# Fitting antibody loops to a ParB domain protein

A lysine projected from a helix of the target, a ParB N-terminal domain-containing protein from Bifidobacterium adolescentis. In the starting model, an antibody Fv met both its greasy stem and its charged tip. Further along the target chain, a lysine-rich helix end offered exposed backbone.

Target sequence: MISLKKLAADGLIKLTDARRKYTIDGVQRLEAIYRIPLKYLYYNNQNGRISTALQKYVSGHPEVVLNPALDDENPEYNDLFESFIFKSNEQRMKATQESISDRGQEEPGVVLDDGRVIDGNRRFTALRRIQKSKGIEQYFEAAILDFDITNSVDKKNNQAA

Starting antibody: VH: QVQLKESGPGLVAPSQSLSITCTVSGFPLYRYDVHWVRQPPGKGLEWLGVINIIGSPDYNSALMSRLSINRDNSKSQVFLKLNSLQTDDTAIYYCARVIQRYLYLLEYWGQGTLVTVSA VL: DIQMTQSPASLSASVGETVTITCRASENVYKAVAWYQHKQGKSPQLLVYNADNLAEGVPSRFSGSGSGTQFSLKINSLQPEDFGSYYCQHLTPDTATFGGGTKLEIK

The two are predicted to dock like this:
Amino acid sequence: MISLKKLAADGLIKLTDARRKYTIDGVQRLEAIYRIPLKYLYYNNQNGRISTALQKYVSGHPEVVLNPALDDENPEYNDLFESFIFKSNEQRMKATQESISDRGQEEPGVVLDDGRVIDGNRRFTALRRIQKSKGIEQYFEAAILDFDITNSVDKKNNQAA
Amino acid sequence: QVQLKESGPGLVAPSQSLSITCTVSGFPLYRYDVHWVRQPPGKGLEWLGVINIIGSPDYNSALMSRLSINRDNSKSQVFLKLNSLQTDDTAIYYCARVIQRYLYLLEYWGQGTLVTVSA
Amino acid sequence: DIQMTQSPASLSASVGETVTITCRASENVYKAVAWYQHKQGKSPQLLVYNADNLAEGVPSRFSGSGSGTQFSLKINSLQPEDFGSYYCQHLTPDTATFGGGTKLEIK
Repeated sequence: MISLKKLAADGLIKLTDARRKYTIDGVQRLEAIYRIPLKYLYYNNQNGRISTALQKYVSGHPEVVLNPALDDENPEYNDLFESFIFKSNEQRMKATQESISDRGQEEPGVVLDDGRVIDGNRRFTALRRIQKSKGIEQYFEAAILDFDITNSVDKKNNQAA
Repeated sequence: QVQLKESGPGLVAPSQSLSITCTVSGFPLYRYDVHWVRQPPGKGLEWLGVINIIGSPDYNSALMSRLSINRDNSKSQVFLKLNSLQTDDTAIYYCARVIQRYLYLLEYWGQGTLVTVSA
Repeated sequence: DIQMTQSPASLSASVGETVTITCRASENVYKAVAWYQHKQGKSPQLLVYNADNLAEGVPSRFSGSGSGTQFSLKINSLQPEDFGSYYCQHLTPDTATFGGGTKLEIK
């Protein structure tokens, strides 16, 4: 079972100097921002519009696994989400890639301790494509939530990207 | 064994259309982008385009008005169509598959098929 | 549109010599350059990816280097099987560009 906090403690995920204030269920918390290798992350499969398009695709490809929720090593799953997210608005996605390449990540995302990307799907997608296009490892800058806030997290997920 | 094989018409007249089929085996086509590349006689390699895993293509800008690429995952096939042929479209045509999900490079190539455009 | 300018266009060398082929990108492509060998009658074969990573099964006498806009392929101690054409390439998920090629011939 993967844990991003454990990987950070083991030196495989670097803590940055940045902190970000988050409001979750009316409570403000100052969270540390980590620099996370993309290989430890996976898309949230409960993204409404993308999940519908992906389920339609999977109905014609029964070998495809939509939710291998326990492993950051699921690039087949992530490649499908990346493709659908990119094609949903190519112009916006190309602009995001250019912005990150020129100026870096201005807004950190949010991930769960198991590697699920809660906020920042477009940024995660852009970074995956940048990694493929530059041949240089890329990192997702995000706060790691280590608790289950299903209602707040679900609401924030629906507003992400 | 990962294999790709191109099948084309051999000889085609100018102004007609070219259709080439890339048939793959030894891997599940639906998981991979496939690229098309050609080599005119005595010249270098020229990239034509790509079809991604969800069936969305991108083309060489110089050819995009004449070119279409499609895939049928259930048949393990990718299709290249080039319209309004000219003699300088004579080339060996290749299809190629990317290697891995996070590495993006063309390691597996078909043997190529020669297409001659001649009156 | 990224252009890849490869030099020399042709090169004559003897078995046992060391040769270097260069490739220049028209803009910064970081390390996203691959090198291919293409022998007549064969399909292209990947040699190097991400500028300096040797593909599996490729002899250690091949090496790649560079980043940004300048890239090189070096072949130490040429063998008879190394003669043929060589291409650099920039590849992304939605575009690719090959260099013009270098024909390597026996002197």

All structures here were computed, and each gain or loss in binding was a prediction that no experiment checked. Antibody residues carry H: or L: for the heavy or light chain and are numbered sequentially along each, while target residues have no prefix. Each design was made from the incumbent, the best design up to that point.

## The light chain and CDR-H3 at the helix end

The first design combined H:P57D, L:Y30E and L:N50T. H:Pro57 had grazed Lys87, the projecting lysine, while L:Tyr30 lay against Lys134 and Ile136 and L:Asn50 against Gly135. The modelled interface deteriorated sharply. L:Glu30 formed a salt bridge with Lys134 but left Ile136, and the other new residues touched little. The backbone hydrogen bond from L:Lys31 to Lys134 and the bridge from H:Asp58 to Lys87 also disappeared, probably outweighing the new charge pair.

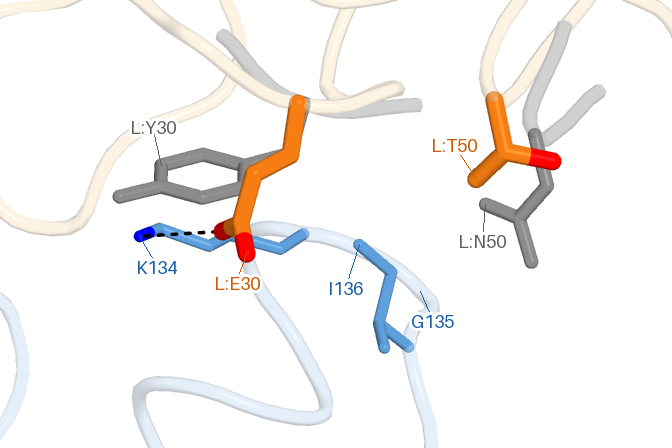
L:Y30E and L:N50T beside Lys134, Gly135 and Ile136, with old side chains gray, new ones orange and target residues blue. Throughout, dashed lines are the polar contacts of just the one model drawn; the discussion ignores those that don't recur across predictions.

Next came H:L103G, H:Y104E and L:K31R. H:Leu103 had no stable partner, H:Tyr104 rested on Lys132, and L:Lys31 touched Ile136 while bonding to the Lys134 backbone. The modelled interface improved, making this the incumbent. L:Arg31 kept those contacts and added a hydrogen bond to the Gly135 backbone, a natural partner for arginine's donor-rich tip. Neither new heavy-chain residue held the target, but H:Gln100 now reached Lys132 and H:Tyr102 reached Gln131, so shedding bulk may have let the loop settle.

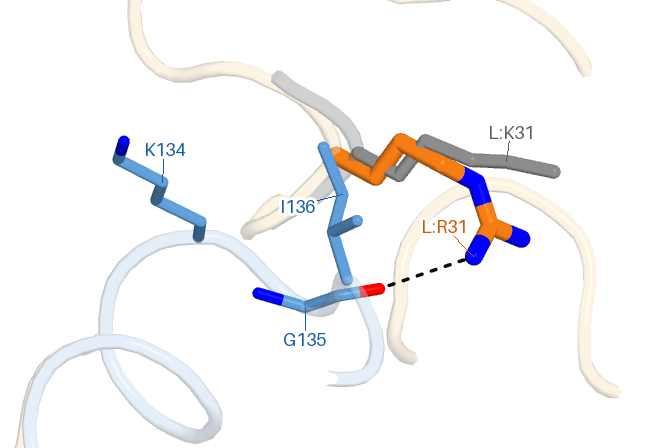
L:K31R with Lys134, Gly135 and Ile136.

## CDR-H2 around Lys87

H:S56D, H:D58P and L:L91D replaced a serine lying against Lys87, the aspartate paired with that lysine, and a leucine that skimmed Lys132. A large deterioration of the modelled interface followed. H:Asp56 took over the salt bridge, along with the unfavorable closeness to Glu90, while H:Pro58 had no lasting contact and L:Asp91 remained marginal. H:Gln100 also lost Lys132. Moving the charge apparently bought nothing, and proline may have strained the backbone.

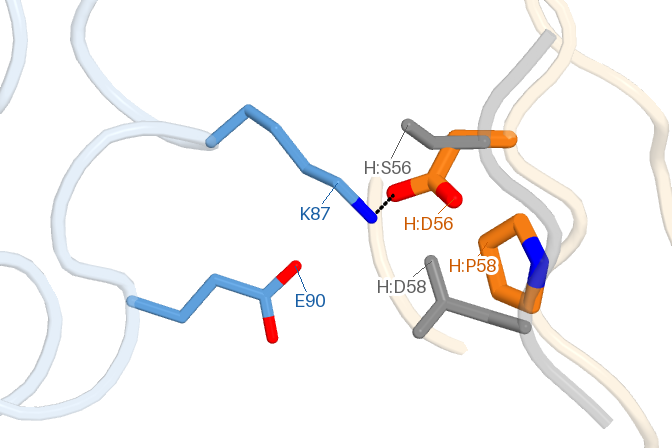
H:S56D and H:D58P near Lys87 and Glu90.

## Tyrosines and arginines in CDR-H3, CDR-H1 and CDR-L1

Another design carried H:Y102D, L:Y30F and L:T92I. H:Tyr102 had spread across Gln131, Gly135, Ile136 and Glu137, L:Tyr30 covered Lys134 and Ile136, and L:Thr92 met Ser133. The modelled interface deteriorated severely, and the antibody could not be placed reliably. Trading a broad ring for an acid near Glu137 was one plausible cause.

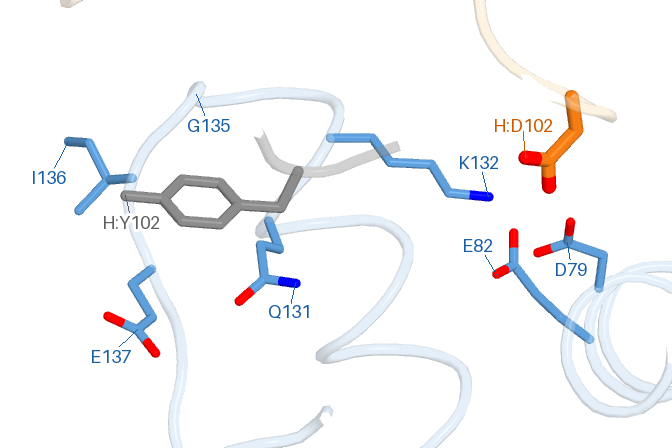
H:Y102D laid onto the incumbent's pose, near Gln131, Gly135, Ile136 and Glu137.

H:R101Y, L:R31G and L:H90T were tried together. H:Arg101 had touched Pro75 and paired with Asp79, L:Arg31 held the stretch from Lys134 to Ile136, and L:His90 brushed Ser133. Here the modelled interface deteriorated greatly. No dependable pose emerged, though losing both arginines presumably removed useful polar contacts on separate patches.

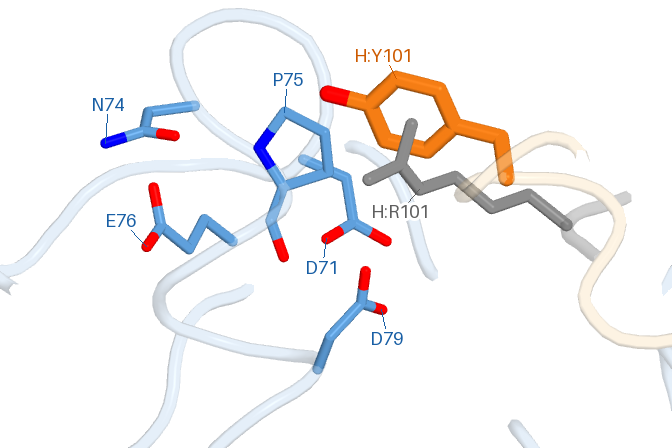
H:R101Y superimposed on the incumbent's pose, beside Pro75, Glu76 and Asp79.

H:Y30F, H:S56N and L:Y30F were chemically modest replacements. H:Tyr30 had leaned on Glu63, Val64 and Glu76, hydrogen bonding to the last; H:Ser56 met Lys87, and L:Tyr30 met Lys134 and Ile136. The modelled interface deteriorated steeply, leaving no trustworthy arrangement to inspect. The tyrosine hydroxyls may have mattered, but their loss could not be separated from the serine replacement.

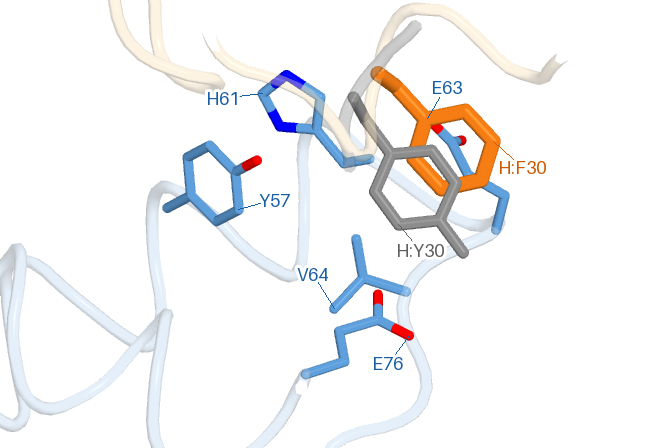
H:Y30F placed on the incumbent's pose, among Tyr57, His61, Glu63, Val64 and Glu76.

## CDR-H3 against Gln131 and Lys132

H:Q100Y, H:L105P and H:E107T all fell within CDR-H3. Of the old residues, only H:Gln100 had steadily engaged the target, resting on Lys132 and bonding to its backbone. The modelled interface improved, and all three replacements passed into the new incumbent. H:Tyr100 lay against Lys132 without that bond, while H:Pro105 and H:Thr107 stayed clear. H:Tyr102 now bonded to Gln131 through its own backbone and rested on Lys39 and Asp72. A ring suits a lysine's hydrocarbon stem, and proline may have stiffened the loop, but neither effect was isolated.

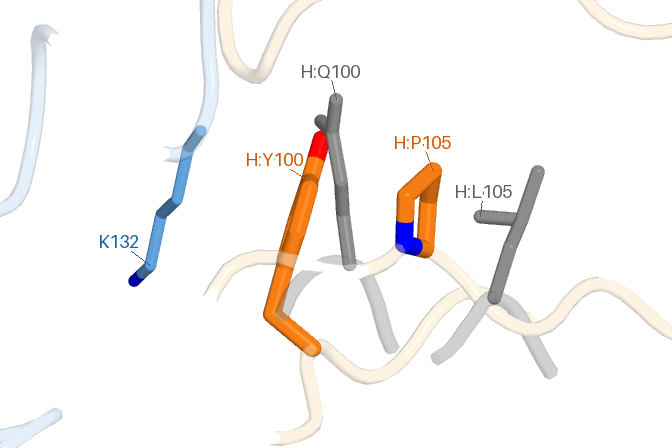
H:Q100Y and H:L105P with Lys132.

The following design introduced H:Y100L, H:G103R and L:A96S. H:Tyr100 had covered Lys132, H:Gly103 just reached Gln131 and Lys132, and L:Ala96 had no regular partner. This combination made the modelled interface deteriorate. Leucine still touched Lys132, but the new arginine and serine found nothing to hold. Although H:Arg101 regained Asp79, H:Tyr102 lost Lys39 and its bond to Gln131, suggesting a less favorable loop shape.

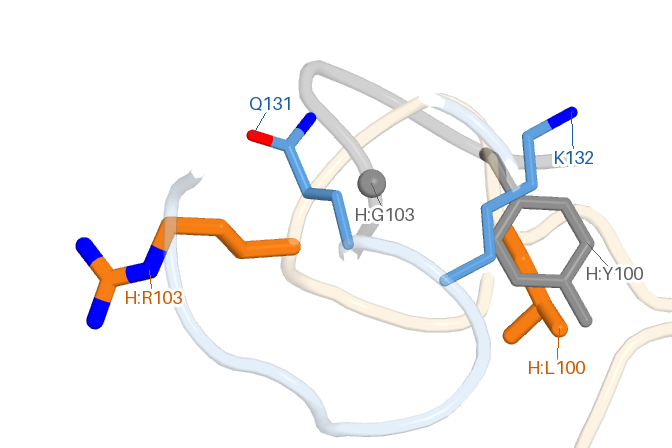
H:Y100L and H:G103R beside Gln131 and Lys132.

H:Y100F, H:Y102R and L:T92Y altered the ring on Lys132, the tyrosine spanning Lys39, Asp72 and Gln131, and the threonine on Ser133. The modelled interface deteriorated heavily, and the antibody shifted position. H:Phe100 landed on Ser51 and Gln55, H:Arg102 grazed Val65 and Asn67, and L:Tyr92 grazed Thr52. Together, the new side chains seemed to fit the original site poorly.

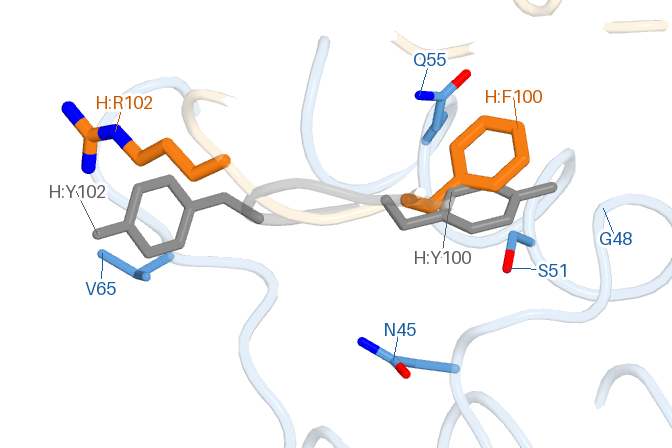
H:Y102R and H:Y100F near Ser51, Gln55 and Val65, with the old antibody laid onto the new pose.

## The Glu76 and Lys87 face

In H:R31N, H:S56G and H:G103V, the outgoing arginine had formed a salt bridge with Glu76, the serine touched Lys87, and the glycine skimmed Gln131 and Lys132. The deterioration in the modelled interface was large. H:Asn31 reached Glu76 but offered no charge, H:Gly56 scarcely met Lys87, and H:Val103 had no stable contact. The lost bridge probably contributed, as may the loss of the H:Tyr102 bond to Gln131.

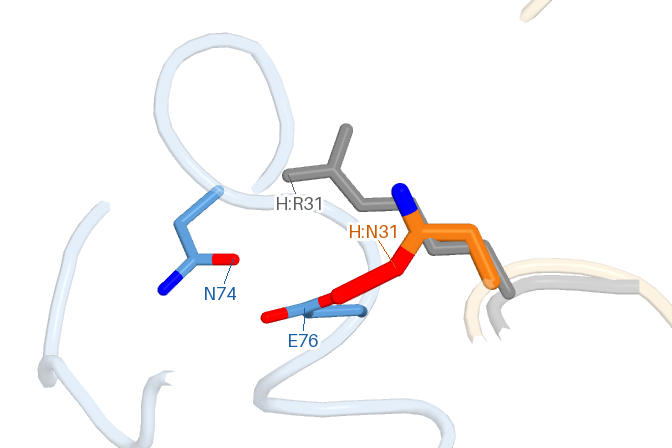
H:R31N with Asn74 and Glu76.

Then came H:Y30F, H:N52D and L:N50K. H:Tyr30 had rested on Glu63, Val64 and Glu76, H:Asn52 brushed Ser83 and Lys87, and L:Asn50 brushed Gly135. The modelled interface deteriorated. Local contacts did not explain this, since H:Phe30 kept the same neighbors, H:Asp52 gained a bridge to Lys87, and L:Lys50 settled against Gly135. The cost may have lain elsewhere, where L:Asp94 lost its bridge to Arg129.

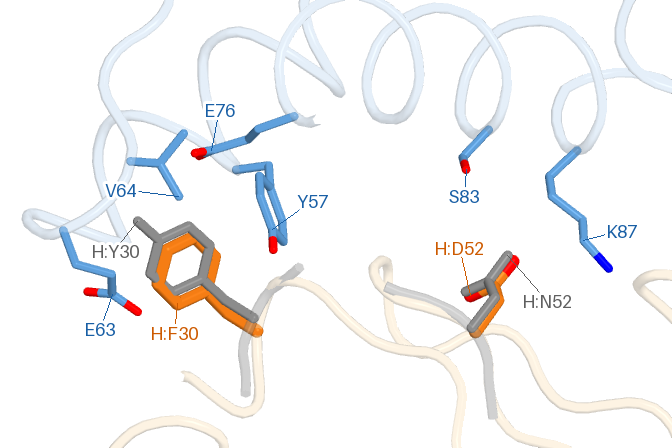
H:Y30F and H:N52D with Glu63, Val64, Glu76, Ser83 and Lys87.

## The rings around Lys132 and Lys134

H:Y100D, H:Y102V and L:Y30D each replaced a tyrosine: the first on Lys132, the second at Lys39, Asp72 and Gln131, and the third on Lys134 and Ile136. The modelled interface deteriorated badly. Neither heavy-chain replacement maintained contact, although L:Asp30 kept its neighbors and formed a bridge with Lys134. An exposed charge pair, competing with water, was probably poor compensation for the lost aromatic surface.

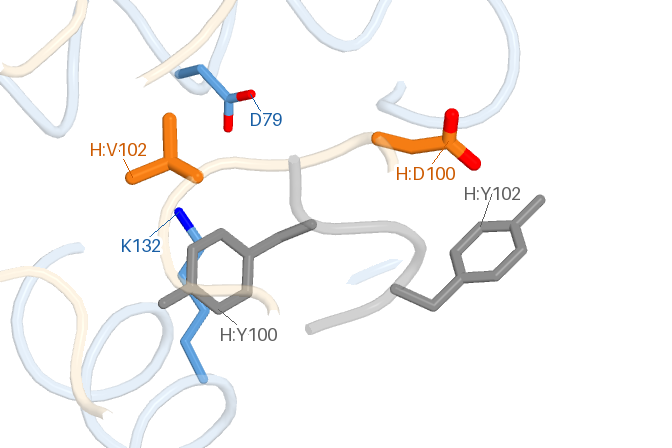
H:Y102V and H:Y100D near Asp79 and Lys132, with the old antibody overlaid on the new pose.

## The isoleucines of CDR-H2

A further design joined H:N52Q, H:I53L and H:G103S. H:Ile53 had nestled against Asp79 and Leu80, its backbone bonded to Tyr57. H:Asn52 only skimmed Ser83 and Lys87, as H:Gly103 did Gln131 and Lys132. The modelled interface deteriorated by a wide margin. H:Gln52 bonded to Lys87 and H:Ser103 touched Gln131, but H:Leu53 moved to Leu80 and Ser83 without the Tyr57 bond, and H:Tyr102 lost its bond to Gln131. Isoleucine's branching near the backbone may have helped position CDR-H2.

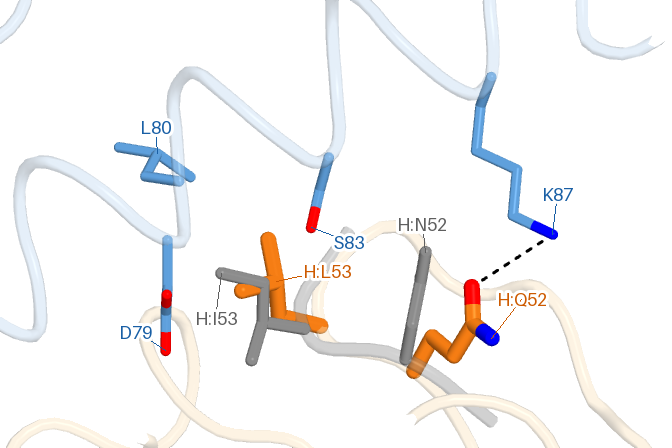
H:I53L and H:N52Q beside Asp79, Leu80, Ser83 and Lys87.

H:I54S, H:Y102K and L:P93S involved three loops. H:Ile54 had covered Ser83, Phe84 and Lys87, H:Tyr102 engaged Lys39, Asp72 and Gln131, and L:Pro93 sat against Arg129 and Lys132. The result was a steep deterioration of the modelled interface. Both serines made only glancing contact, H:Lys102 found no steady partner, and H:Ile53 lost its Tyr57 bond. Removing so much nonpolar surface was the likely cause.

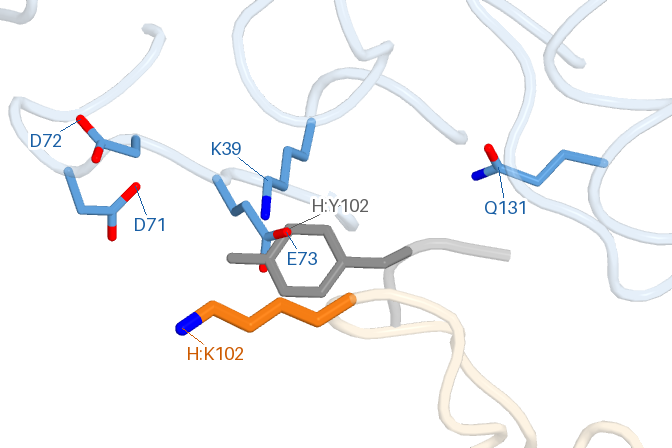
H:Y102K with Lys39, Asp72 and Gln131.

H:R31S, H:I54F and H:S56R exchanged the arginine paired with Glu76, the isoleucine over Ser83, Phe84 and Lys87, and the serine beside Lys87. With these, the modelled interface deteriorated. H:Phe54 retained Phe84 and Lys87, and H:Arg56 bonded to the Lys87 backbone. However, H:Ser31 merely grazed Leu80, and H:Ile53 came away from Asp79 and Leu80. The bigger side chains may have displaced the loop, compounding the lost salt bridge.

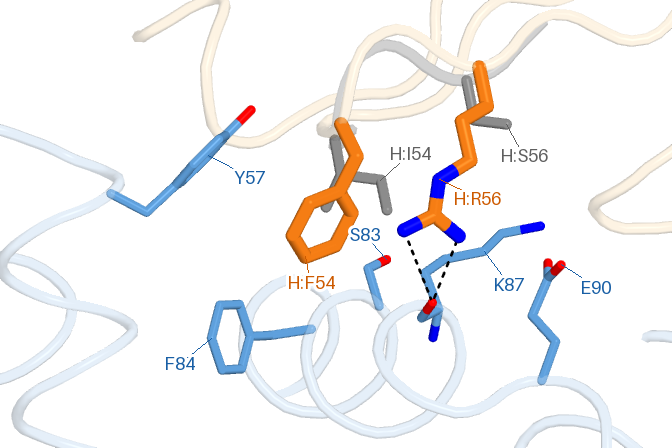
H:I54F and H:S56R near Ser83, Phe84 and Lys87, with the old antibody superimposed on the new pose.

## From Pro75 to the helix end

H:R101G, H:G103T and L:Y30K replaced an arginine that by now only brushed Pro75, the glycine at the edge of Gln131 and Lys132, and the tyrosine on Lys134 and Ile136. The modelled interface deteriorated drastically. Without a reliable pose the cause remained uncertain, but a lysine facing Lys134 could have been repelled, and relocating a glycine could have reshaped CDR-H3.

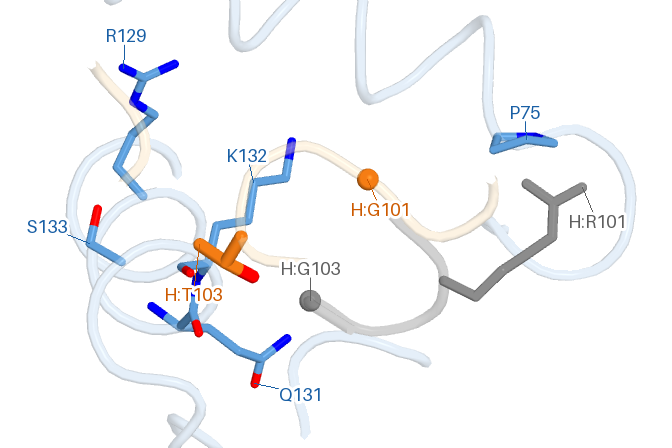
H:G103T and H:R101G laid onto the incumbent's pose, near Pro75, Gln131 and Lys132.

## What this target wants from a binder

The best design overall combined H:L103G, H:Y104E and L:K31R with H:Q100Y, H:L105P and H:E107T. Its modelled interface was predicted with confidence and had improved greatly over the start.

Final antibody: VH: QVQLKESGPGLVAPSQSLSITCTVSGFPLYRYDVHWVRQPPGKGLEWLGVINIIGSPDYNSALMSRLSINRDNSKSQVFLKLNSLQTDDTAIYYCARVIYRYGEPLTYWGQGTLVTVSA VL: DIQMTQSPASLSASVGETVTITCRASENVYRAVAWYQHKQGKSPQLLVYNADNLAEGVPSRFSGSGSGTQFSLKINSLQPEDFGSYYCQHLTPDTATFGGGTKLEIK

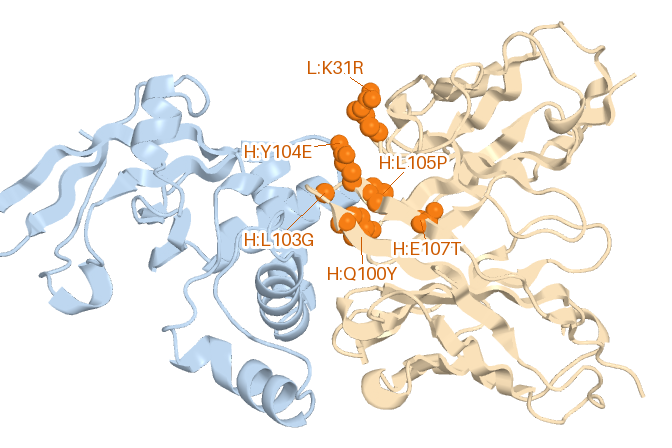
The whole final complex, with the target pale blue, the antibody pale orange and side chains that differ from the start as orange spheres.

Because replacements always came in groups, preferences at single positions remained inferences. On the Glu76 and Lys87 face, the predictions favored branched nonpolar side chains at H:Ile53 and H:Ile54, against Leu80 and Phe84. Around them, they favored a ring at H:Tyr30, a small polar H:Ser56, and complementary charges, with H:Arg31 facing Glu76 and H:Asp58 facing Lys87.

At the helix end, the predictions favored tyrosines: H:Tyr100 on Lys132, H:Tyr102 by Lys39, Asp72 and Gln131, and L:Tyr30 on Lys134 and Ile136. Backbone bonds from L:Arg31 and L:Ala32 to Lys134, compact L:Thr92 and L:Pro93, and acidic L:Asp94 opposite Arg129 completed that patch, with H:Gly103 probably leaving CDR-H3 room to settle.

The predictions disfavored designs that gave up those tyrosines, enlarged that glycine or reshaped the isoleucines. They also argued against adding acids simply because lysines were nearby, since every design that formed a new salt bridge to Lys87 or Lys134 fell behind its incumbent.